# Shaping a minibinder against a Bifidobacterium plasmid replication, integration and excision activator

A lone arginine stood out at this site, the only positive charge among the target residues that lined it. It sat in a loop beside a set of strands bearing valines, leucines, a methionine and several glutamines. The target was the plasmid replication, integration and excision activator from Bifidobacterium, or possibly one domain of it.

Target sequence: MVMAMTPVDVQRFGSLSVVAVMPDERDGQQKTDKRSGLPRWRVQALRQPVDGARAQLIYISVPSATPPSFPPMTLIDPVGLVAIDWAMNGSHGLSYMADAVREA

The binder was a helical miniprotein of 78 residues.

Starting sequence: NISVSAADLKEAVKFFVENPEAFLKALFGESSDSVANQKKIVRILKSDPKRLRRFMRALKKRKKYKGLYELLEVLLEQ

Here is the predicted structure of the unmutated complex.
């Protein structure tokens, strides 16, 4: 597996609106952040790019003691957002991680 | 689902067109099943393309629903 982690320029990335929050799971078990021991969550967000490109759904993994909670479609700011570009056996994907998310 | 009649699906779309706030609650419900709800709602909306088009136009006219409009565009294209 090939994996690259790239810091994201949040101001050029576009706006993010929360759609849902769910446990970040592997094999039906919620992941635990190795550094902090906190449970990990996936924040489903609608990304509206600044360049007028079509909106997309993205998933941001964050460690948090409790489920991050926001009213639906609340604008959020990720802290320390990175894109994880991975490739394996001719497949590839893009995922996101942040240290936290907060209301913008 | 094949067991759900076309009339039932059409009535669901009509209800959401007339009740955008009820649609928001159905889509965003406070449950862990949000992704499953998204898939179910997309199937219902696609069952009546003409009503869906009217619904999307109505959402687009209101600033309050701009985010919802764009979210539905993404969900309908998956």
């Amino acid at each position: 597996m090939v994996m690259a982690m790239t810091p994201v320029d949040v101001q050029r990335f576009g706006s993010l609106s929360v759609v849902a929050v769910m446990p970040d799971e592997r094999d039906g078990q919620q992941k635990t952040d190795k550094r902090s021991g906190l449970p990990r969550w996936r924040v489903q967000a609608l990304r509206q790019p600044v360049d007028g490109a079509r909106a997309q759904l993205i998933y941001i993994s964050v460690p948090s003691a409790t489920p991050p909670s926001f009213p639906p479609m609340t604008l959020i700011d990720p802290v320390g957002l990175v894109a994880i570009d991975w490739a394996m056996n001719g497949s590839h994907g893009l995922s996101y991680m942040a240290d936290a998310v907060r209301e913008a | 689902n094949i067991s759900v009649s076309a009339a039932d699906l059409k009535e669901a779309v009509k209800f959401f067109v007339e009740n955008p706030e009820a649609f928001l609650k159905a889509l965003f419900g406070e449950s862990s099943d949000s992704v499953a709800n998204q898939k179910k709602i997309v199937r219902i909306l696609k069952s009546d393309p003409k009503r869906l088009r009217r619904f999307m136009r109505a959402l687009k006219k209101r600033k309050k629903y701009k985010g919802l409009y764009e979210l539905l565009e993404v969900l309908l294209e998956q």

All structures and outcomes here were computed rather than measured, and real binding may differ.

In the starting model, binder helix 5 laid Glu70, Leu71, Val74 and Glu77 against the target, while Phe28 reached it from helix 2. From helix 3, Val35 rested on target Met22 and Gln38 formed a hydrogen bond with target Gln44. Each round made substitutions in the best design so far, called the reference, and was judged against it.

## Round 1: E73N

Binder Glu73, in helix 5, only grazed target Arg54. The E73N variant showed essentially unchanged predicted binding, and the starting design remained the reference. Asn73 made no lasting contact, and the hydrogen bond from binder Glu70 to target Gln48 also disappeared. Neither that bond nor the charge at position 73 seemed to contribute much.

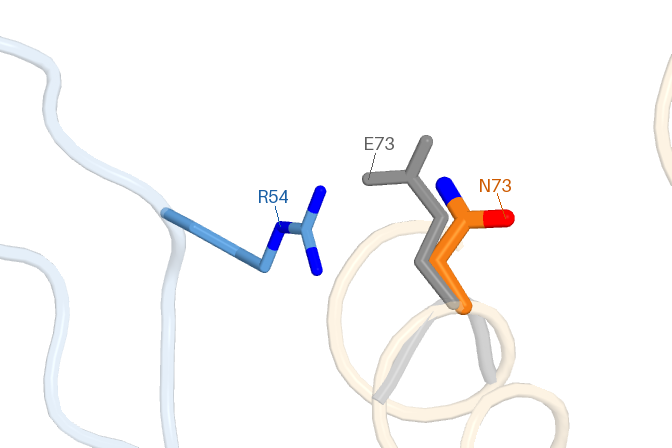
E73N near target Arg54, with the old side chain in gray, the new one in orange and the target in blue. Dashes in these pictures mark polar contacts in a single prediction; the description keeps to bonds found in a majority of the models.

## Round 2: E77A

One turn along, binder Glu77 formed a salt bridge with target Arg54. The E77A form was predicted to perform on a par with the reference and was not kept. Alanine had no steady contact with the target, so the bridge appeared dispensable. Ion pairs near solvent often gain little, because water already satisfies both partners.

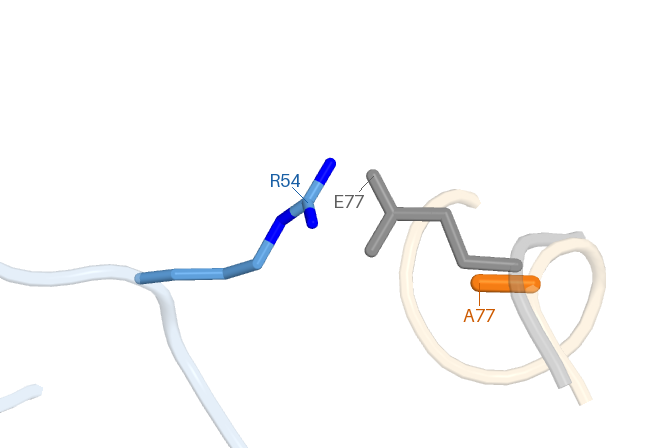
E77A shown with target Arg54.

## Round 3: Q38T, E70Q and L75P

Binder Gln38 had bonded to target Gln44, Glu70 had bonded to target Gln48 while leaning on it and on Ala55, and Leu75 had brushed target Leu57. In this model, the three substitutions appeared to leave the binder far worse at binding, and they were dropped. The variant could not be placed reliably on the target. Proline was my main suspect, since it lacks the backbone NH that helix 5 would need, but its effect was not isolated.

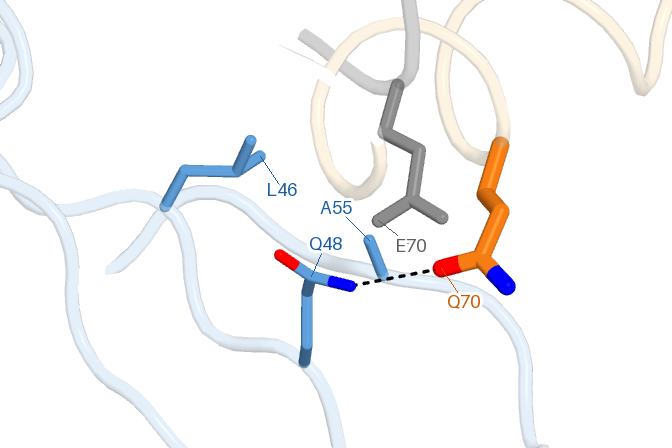
E70Q with target Leu46, Gln48 and Ala55.

## Round 4: E70S and L71F

Next to Glu70 and its bond to target Gln48, binder Leu71 nestled against target Val19 and Leu46. The E70S, L71F variant showed poorer predicted binding and was set aside. No dependable arrangement of the complex emerged. A rigid aromatic ring may have fitted badly where leucine had sat, although shortening residue 70 could also have cost some packing.

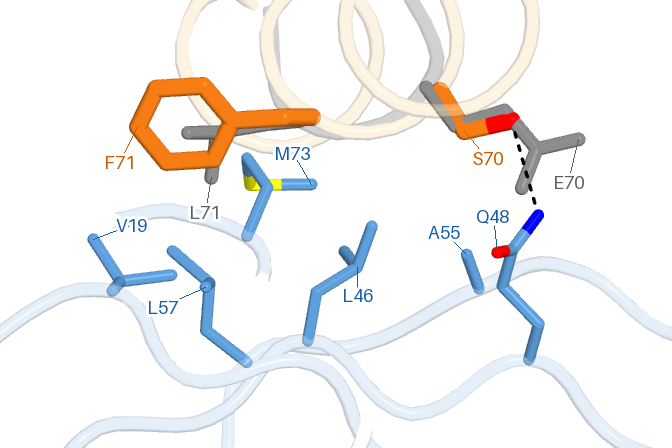
L71F and E70S among target Val19, Leu46, Gln48, Ala55, Leu57 and Met73.

## Round 5: E70F, L71F and L75M

These substitutions altered the face of helix 5 that met target Gln48 and Ala55 through Glu70, Val19 and Leu46 through Leu71, and, faintly, Leu57 through Leu75. The triple form was computed to perform worse than the reference, which stayed in place. Its position on the target was uncertain. It shared L71F with the previous variant, which cast suspicion on that ring without proving the case. Extra hydrophobic bulk was evidently not enough.

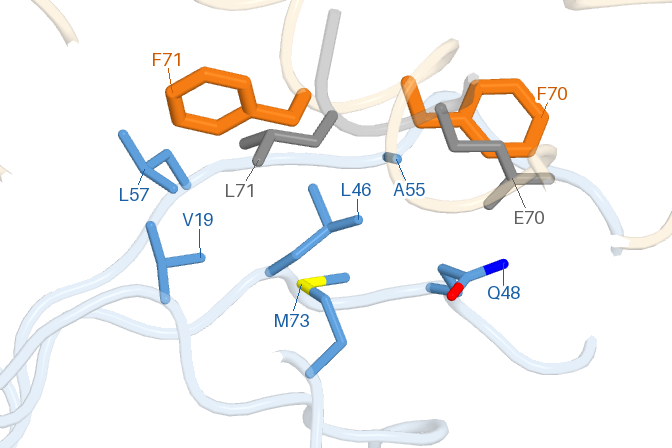
L71F and E70F among target Val19, Leu46, Gln48, Ala55, Leu57 and Met73.

## Round 6: E70L and E77K

The binder glutamates that engaged target Gln48 and Arg54 were replaced together. In the model, the pair left the binder no better or worse at binding, and it was not adopted. Leu70 lay against Gln48 without a hydrogen bond, and Lys77 put a positive charge near Arg54. Tolerance of even a charge reversal suggested that these polar contacts were secondary.

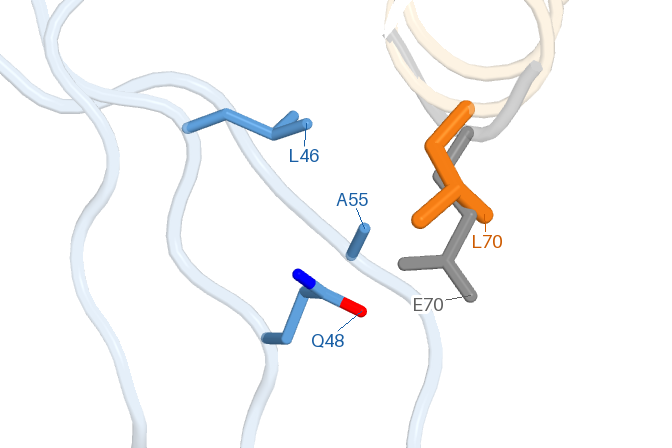
E70L with target Leu46, Gln48 and Ala55.

## Round 7: V74N

Binder Val74, in helix 5, sat against target Ala55 and Leu57. The V74N variant showed much poorer predicted binding and was discarded. The model found no convincing placement for it. An amide pressed onto these nonpolar side chains would probably shed its water without gaining hydrogen bonds in return.

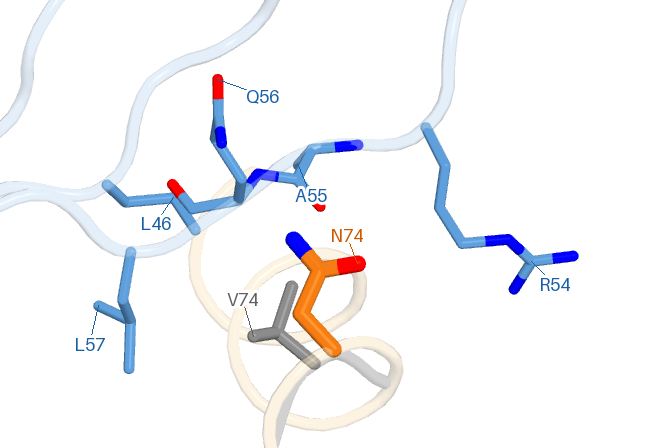
V74N laid onto the earlier design's pose, with target Leu46, Arg54, Ala55, Gln56 and Leu57.

## Round 8: L71N

Asparagine next replaced binder Leu71, the partner of target Val19 and Leu46. The L71N form was predicted to perform far worse than the reference and was not kept. Its binding geometry was unresolved. Asparagine branches like leucine, so the likeliest cause was the loss of nonpolar character on this face of the helix.

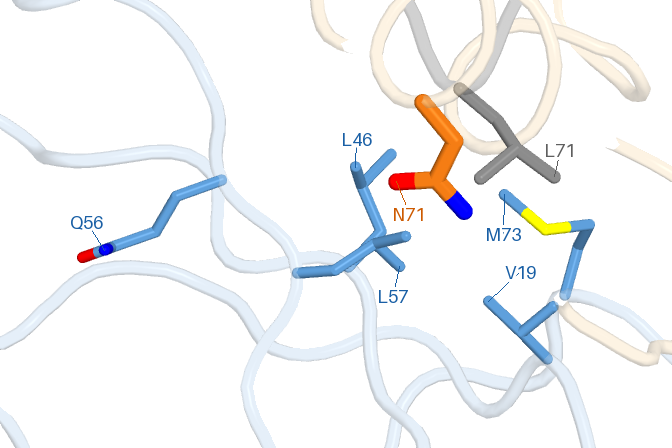
L71N laid onto the earlier design's pose, with target Val19, Leu46, Gln56, Leu57 and Met73.

## Round 9: V74E

V74E introduced a charge where the binder's valine had met target Ala55 and Leu57. In this model, it appeared to leave the binder far worse at binding, and the reference stood. No trustworthy complex was obtained. Burying a carboxylate is expensive, and nearby target Arg54 apparently could not compensate.

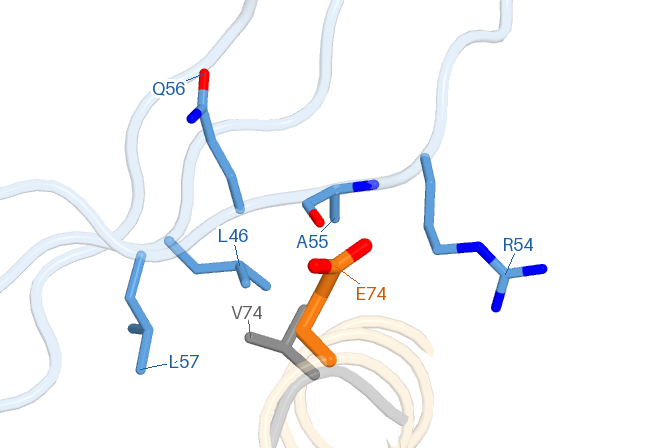
V74E laid onto the earlier design's pose, with target Leu46, Arg54, Ala55, Gln56 and Leu57.

## Round 10: V74T

At the same contact with target Ala55 and Leu57, V74T exchanged one methyl group for a hydroxyl. The variant showed poorer predicted binding and was dropped. It too lacked a reliable placement, though the penalty was smaller than for asparagine or glutamate. Keeping valine's shape may have softened the loss, but all three results pointed to a need for a nonpolar side chain.

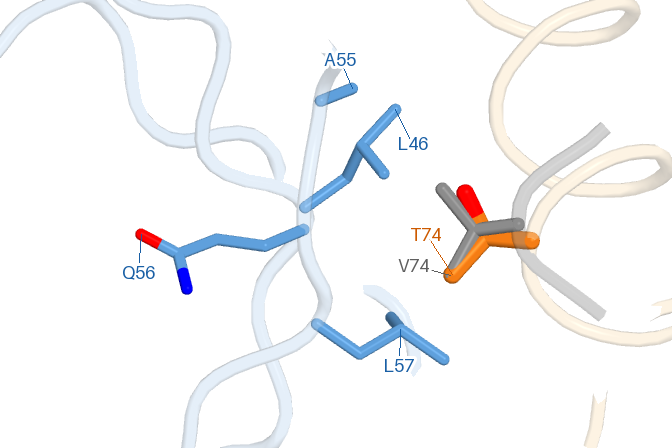
V74T with target Leu46, Ala55, Gln56 and Leu57.

## Round 11: F28T and G29K

Binder Phe28, at the end of helix 2, lay on target Val19, Pro72 and Met73, while Gly29 in the following loop had no steady partner. The double form was predicted to perform better than the reference and took its place.

Thr28 retained the contacts with Val19 and Pro72, and Lys29 just reached target Ala20. The binder shifted, so that target Leu46 now met binder Val74 instead of Leu71. Removing the large ring may have let the binder settle differently, but replacing glycine also restricts a loop, and the two effects could not be separated.

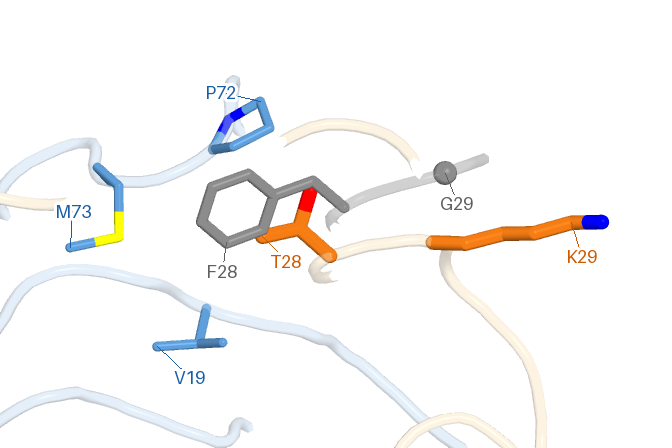
F28T and G29K with target Val19, Pro72 and Met73.

## Round 12: S31G

Further along that loop, binder Ser31 skimmed the target strand at Val21, Met22 and Pro23. In this model, S31G appeared to leave the binder far better at binding, and the variant became the reference.

Gly31 formed a backbone-to-backbone hydrogen bond with target Val21. Binder Ser32 gained a hydrogen bond to target Glu25, while binder Leu75 lost its packing against target Leu57. Glycine has no side chain and can adopt backbone angles that other residues disfavor, and either property could have let the loop approach the strand closely enough to pair with it.

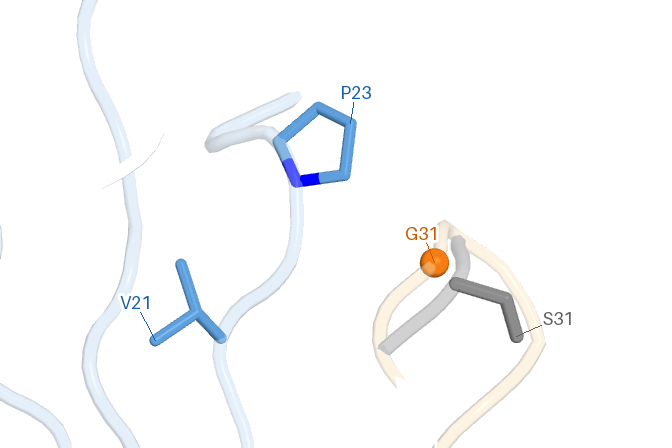
S31G beside target Val21 and Pro23.

## Round 13: G31D

Aspartate replaced the binder glycine whose backbone bonded to target Val21. The G31D variant showed much poorer predicted binding, so glycine stayed. Asp31 made only glancing contact with target Val21 and Met22, without the backbone bond. Binder Glu30 also came away from target Pro67, and Ser32 lost its bond to target Glu25, as though the side chain had pushed the loop off the strand.

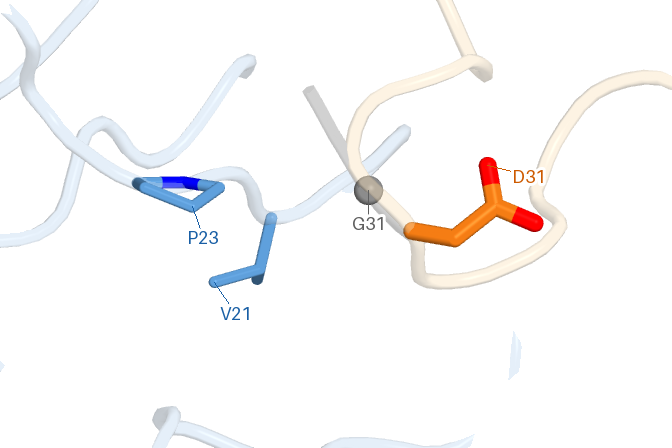
G31D beside target Val21 and Pro23.

## Round 14: G31H and E77K

This round changed binder Gly31, bonded to target Val21, along with Glu77, paired with target Arg54. The resulting form was computed to perform far worse than the reference and was discarded. His31 merely brushed target Val21 and Met22, the bond from Ser32 to target Glu25 vanished, and Lys77 sat near the like charge of Arg54.

E77K had been tolerated in round 6, making histidine the likelier cause. Serine, aspartate and histidine all lacked glycine's backbone bond, which implicated space or backbone geometry more than charge.

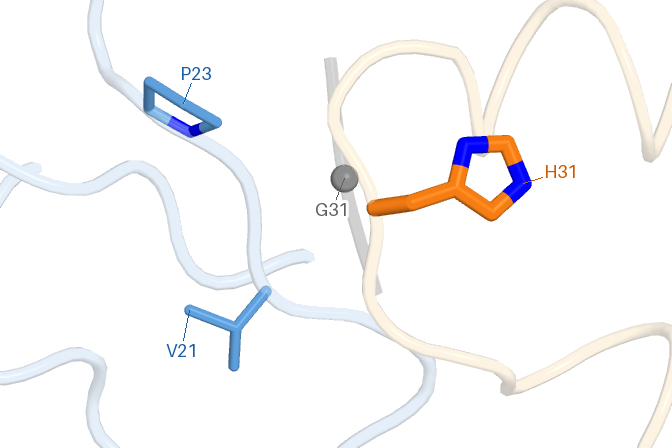
G31H beside target Val21 and Pro23.

## Round 15: E30N, L68Y and L72V

In the binder loop, Glu30 rested on target Val21 and Pro67, whereas Leu68 and Leu72 of helix 5 had no steady target contact. In the model, the three substitutions left the binder better at binding, and all were carried forward.

Asn30 stayed against Val21 and added a hydrogen bond to its backbone. Tyr68 reached target Met73, and Val72 remained out of contact. Binder Leu75 regained target Leu57, while binder Leu24 lost target Pro72. Both the second bond to the strand and the aromatic contact with methionine were plausible gains, but neither was tested alone.

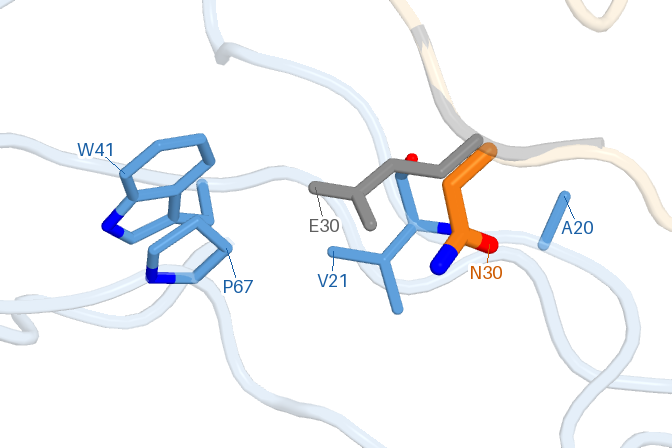
E30N with target Ala20, Val21, Trp41 and Pro67.

## Round 16: S32A, A58I and G67L

In this reference, binder loop residue Ser32 only lightly touched target Met22, Pro23 and Glu25. Ala58 in helix 4 had no target partner, and Gly67 in helix 5 grazed target Leu46 and Met73. The triple variant showed much poorer predicted binding and was dropped. With no reliable complex to inspect, the contacts could not say which substitution was responsible.

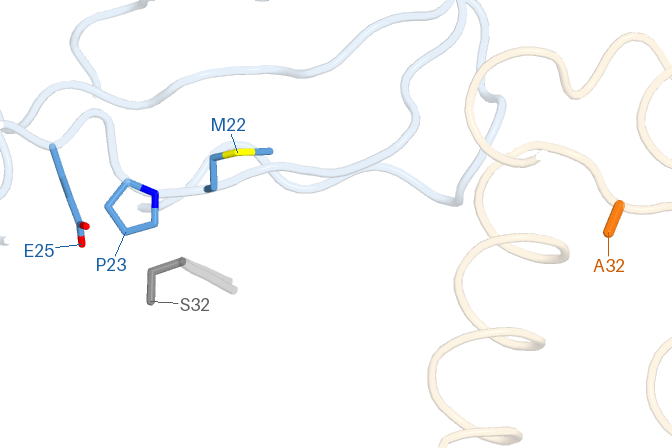
S32A laid onto the earlier design's pose, with target Met22, Pro23 and Glu25.

## Round 17: G67L

Binder Gly67, close to target Leu46 and Met73, was now changed alone. The G67L form was predicted to perform far worse than the reference and was not kept. Again the binder could not be positioned with confidence. Leucine probably found no room between helix and target. This substitution was sufficient to explain the previous result, though that did not show its two companions to be harmless.

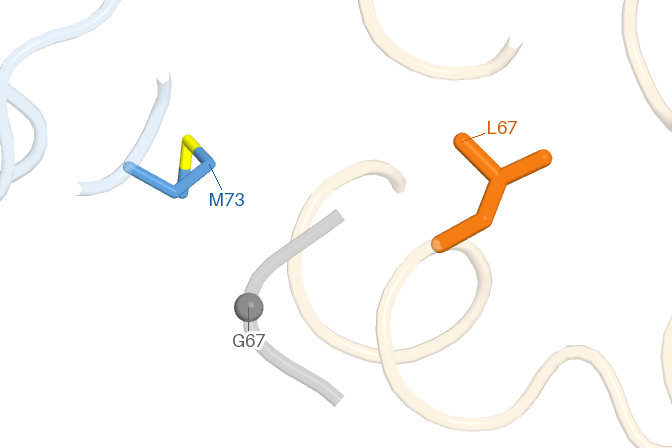
G67L laid onto the earlier design's pose, with target Met73.

## Round 18: E21S

Binder Glu21, in helix 2, made no lasting contact with the target. In this model, E21S appeared to leave the binder no better or worse at binding, and glutamate was retained. Serine found no partner either, as would fit a position outside the interface.

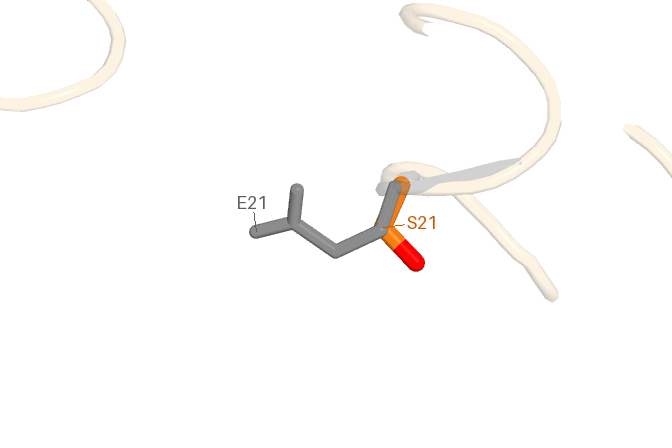
E21S, with no target residue near enough to be drawn.

## Round 19: R62N

Binder Arg62 lay in the loop before helix 5, without a steady target contact. The R62N variant showed about the same predicted binding, and the reference was unchanged. Asn62 did not engage the target, suggesting that the charge here mattered little.

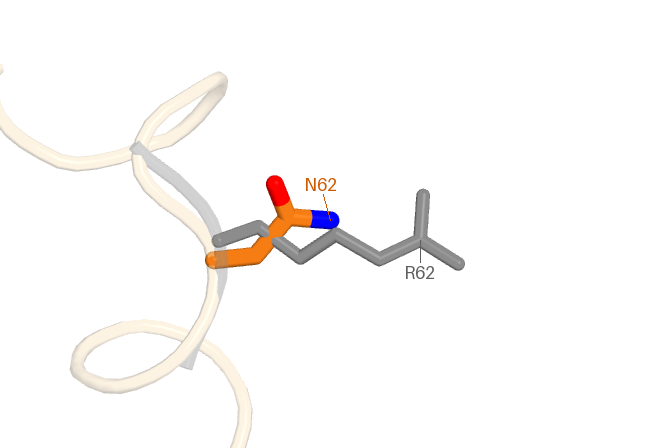
R62N, with no target residue within drawing range.

## The final design

The best design was the one from round 15, carrying F28T, G29K, E30N, S31G, L68Y and L72V. It was predicted to bind far better than the starting design, and its interface was modelled with confidence.

Final sequence: NISVSAADLKEAVKFFVENPEAFLKALTKNGSDSVANQKKIVRILKSDPKRLRRFMRALKKRKKYKGYYELVEVLLEQ

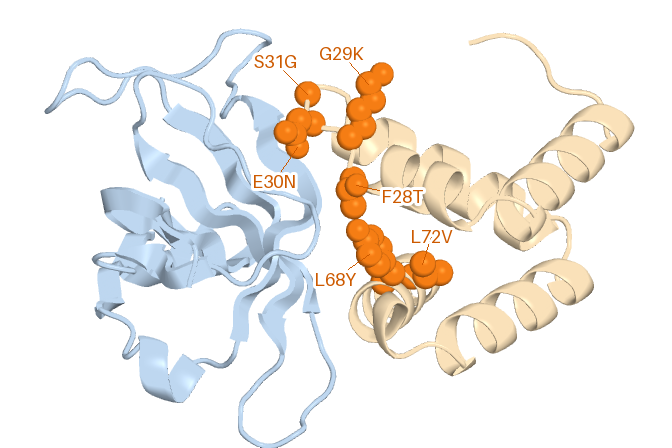
The whole final complex, with the target in pale blue, the binder in pale orange and side chains that differ from the start as orange spheres.

## What this target wants from a binder

The predictions favored a nonpolar face on helix 5, with Leu71 on target Val19, Val74 among target Leu46, Ala55, Gln56 and Leu57, and Leu75 on Leu57. Medium-sized aliphatic side chains suited positions 71 and 74, and polar ones were costly. Phenylalanine at 71 and proline at 75 were suspect, though tested only in combinations. Position 67 favored glycine over the bulk of leucine.

They also favored a loop bonded to the backbone of target Val21. Glycine at 31 gave the largest gain, and every side chain tried there was disfavored. Asn30 and Tyr68 belonged to one beneficial set of substitutions, and the compact Thr28 with Lys29 to another. Binder Val35 on target Met22 and Tyr59, and binder Gln38 bonded to target Gln44, completed the interface without being tested singly.

The polar contacts to target Gln48 and the conspicuous Arg54 appeared negotiable. What the predictions rewarded was close backbone approach and snug nonpolar packing, with no added bulk at 31 or 67 and no polar group at 71 or 74.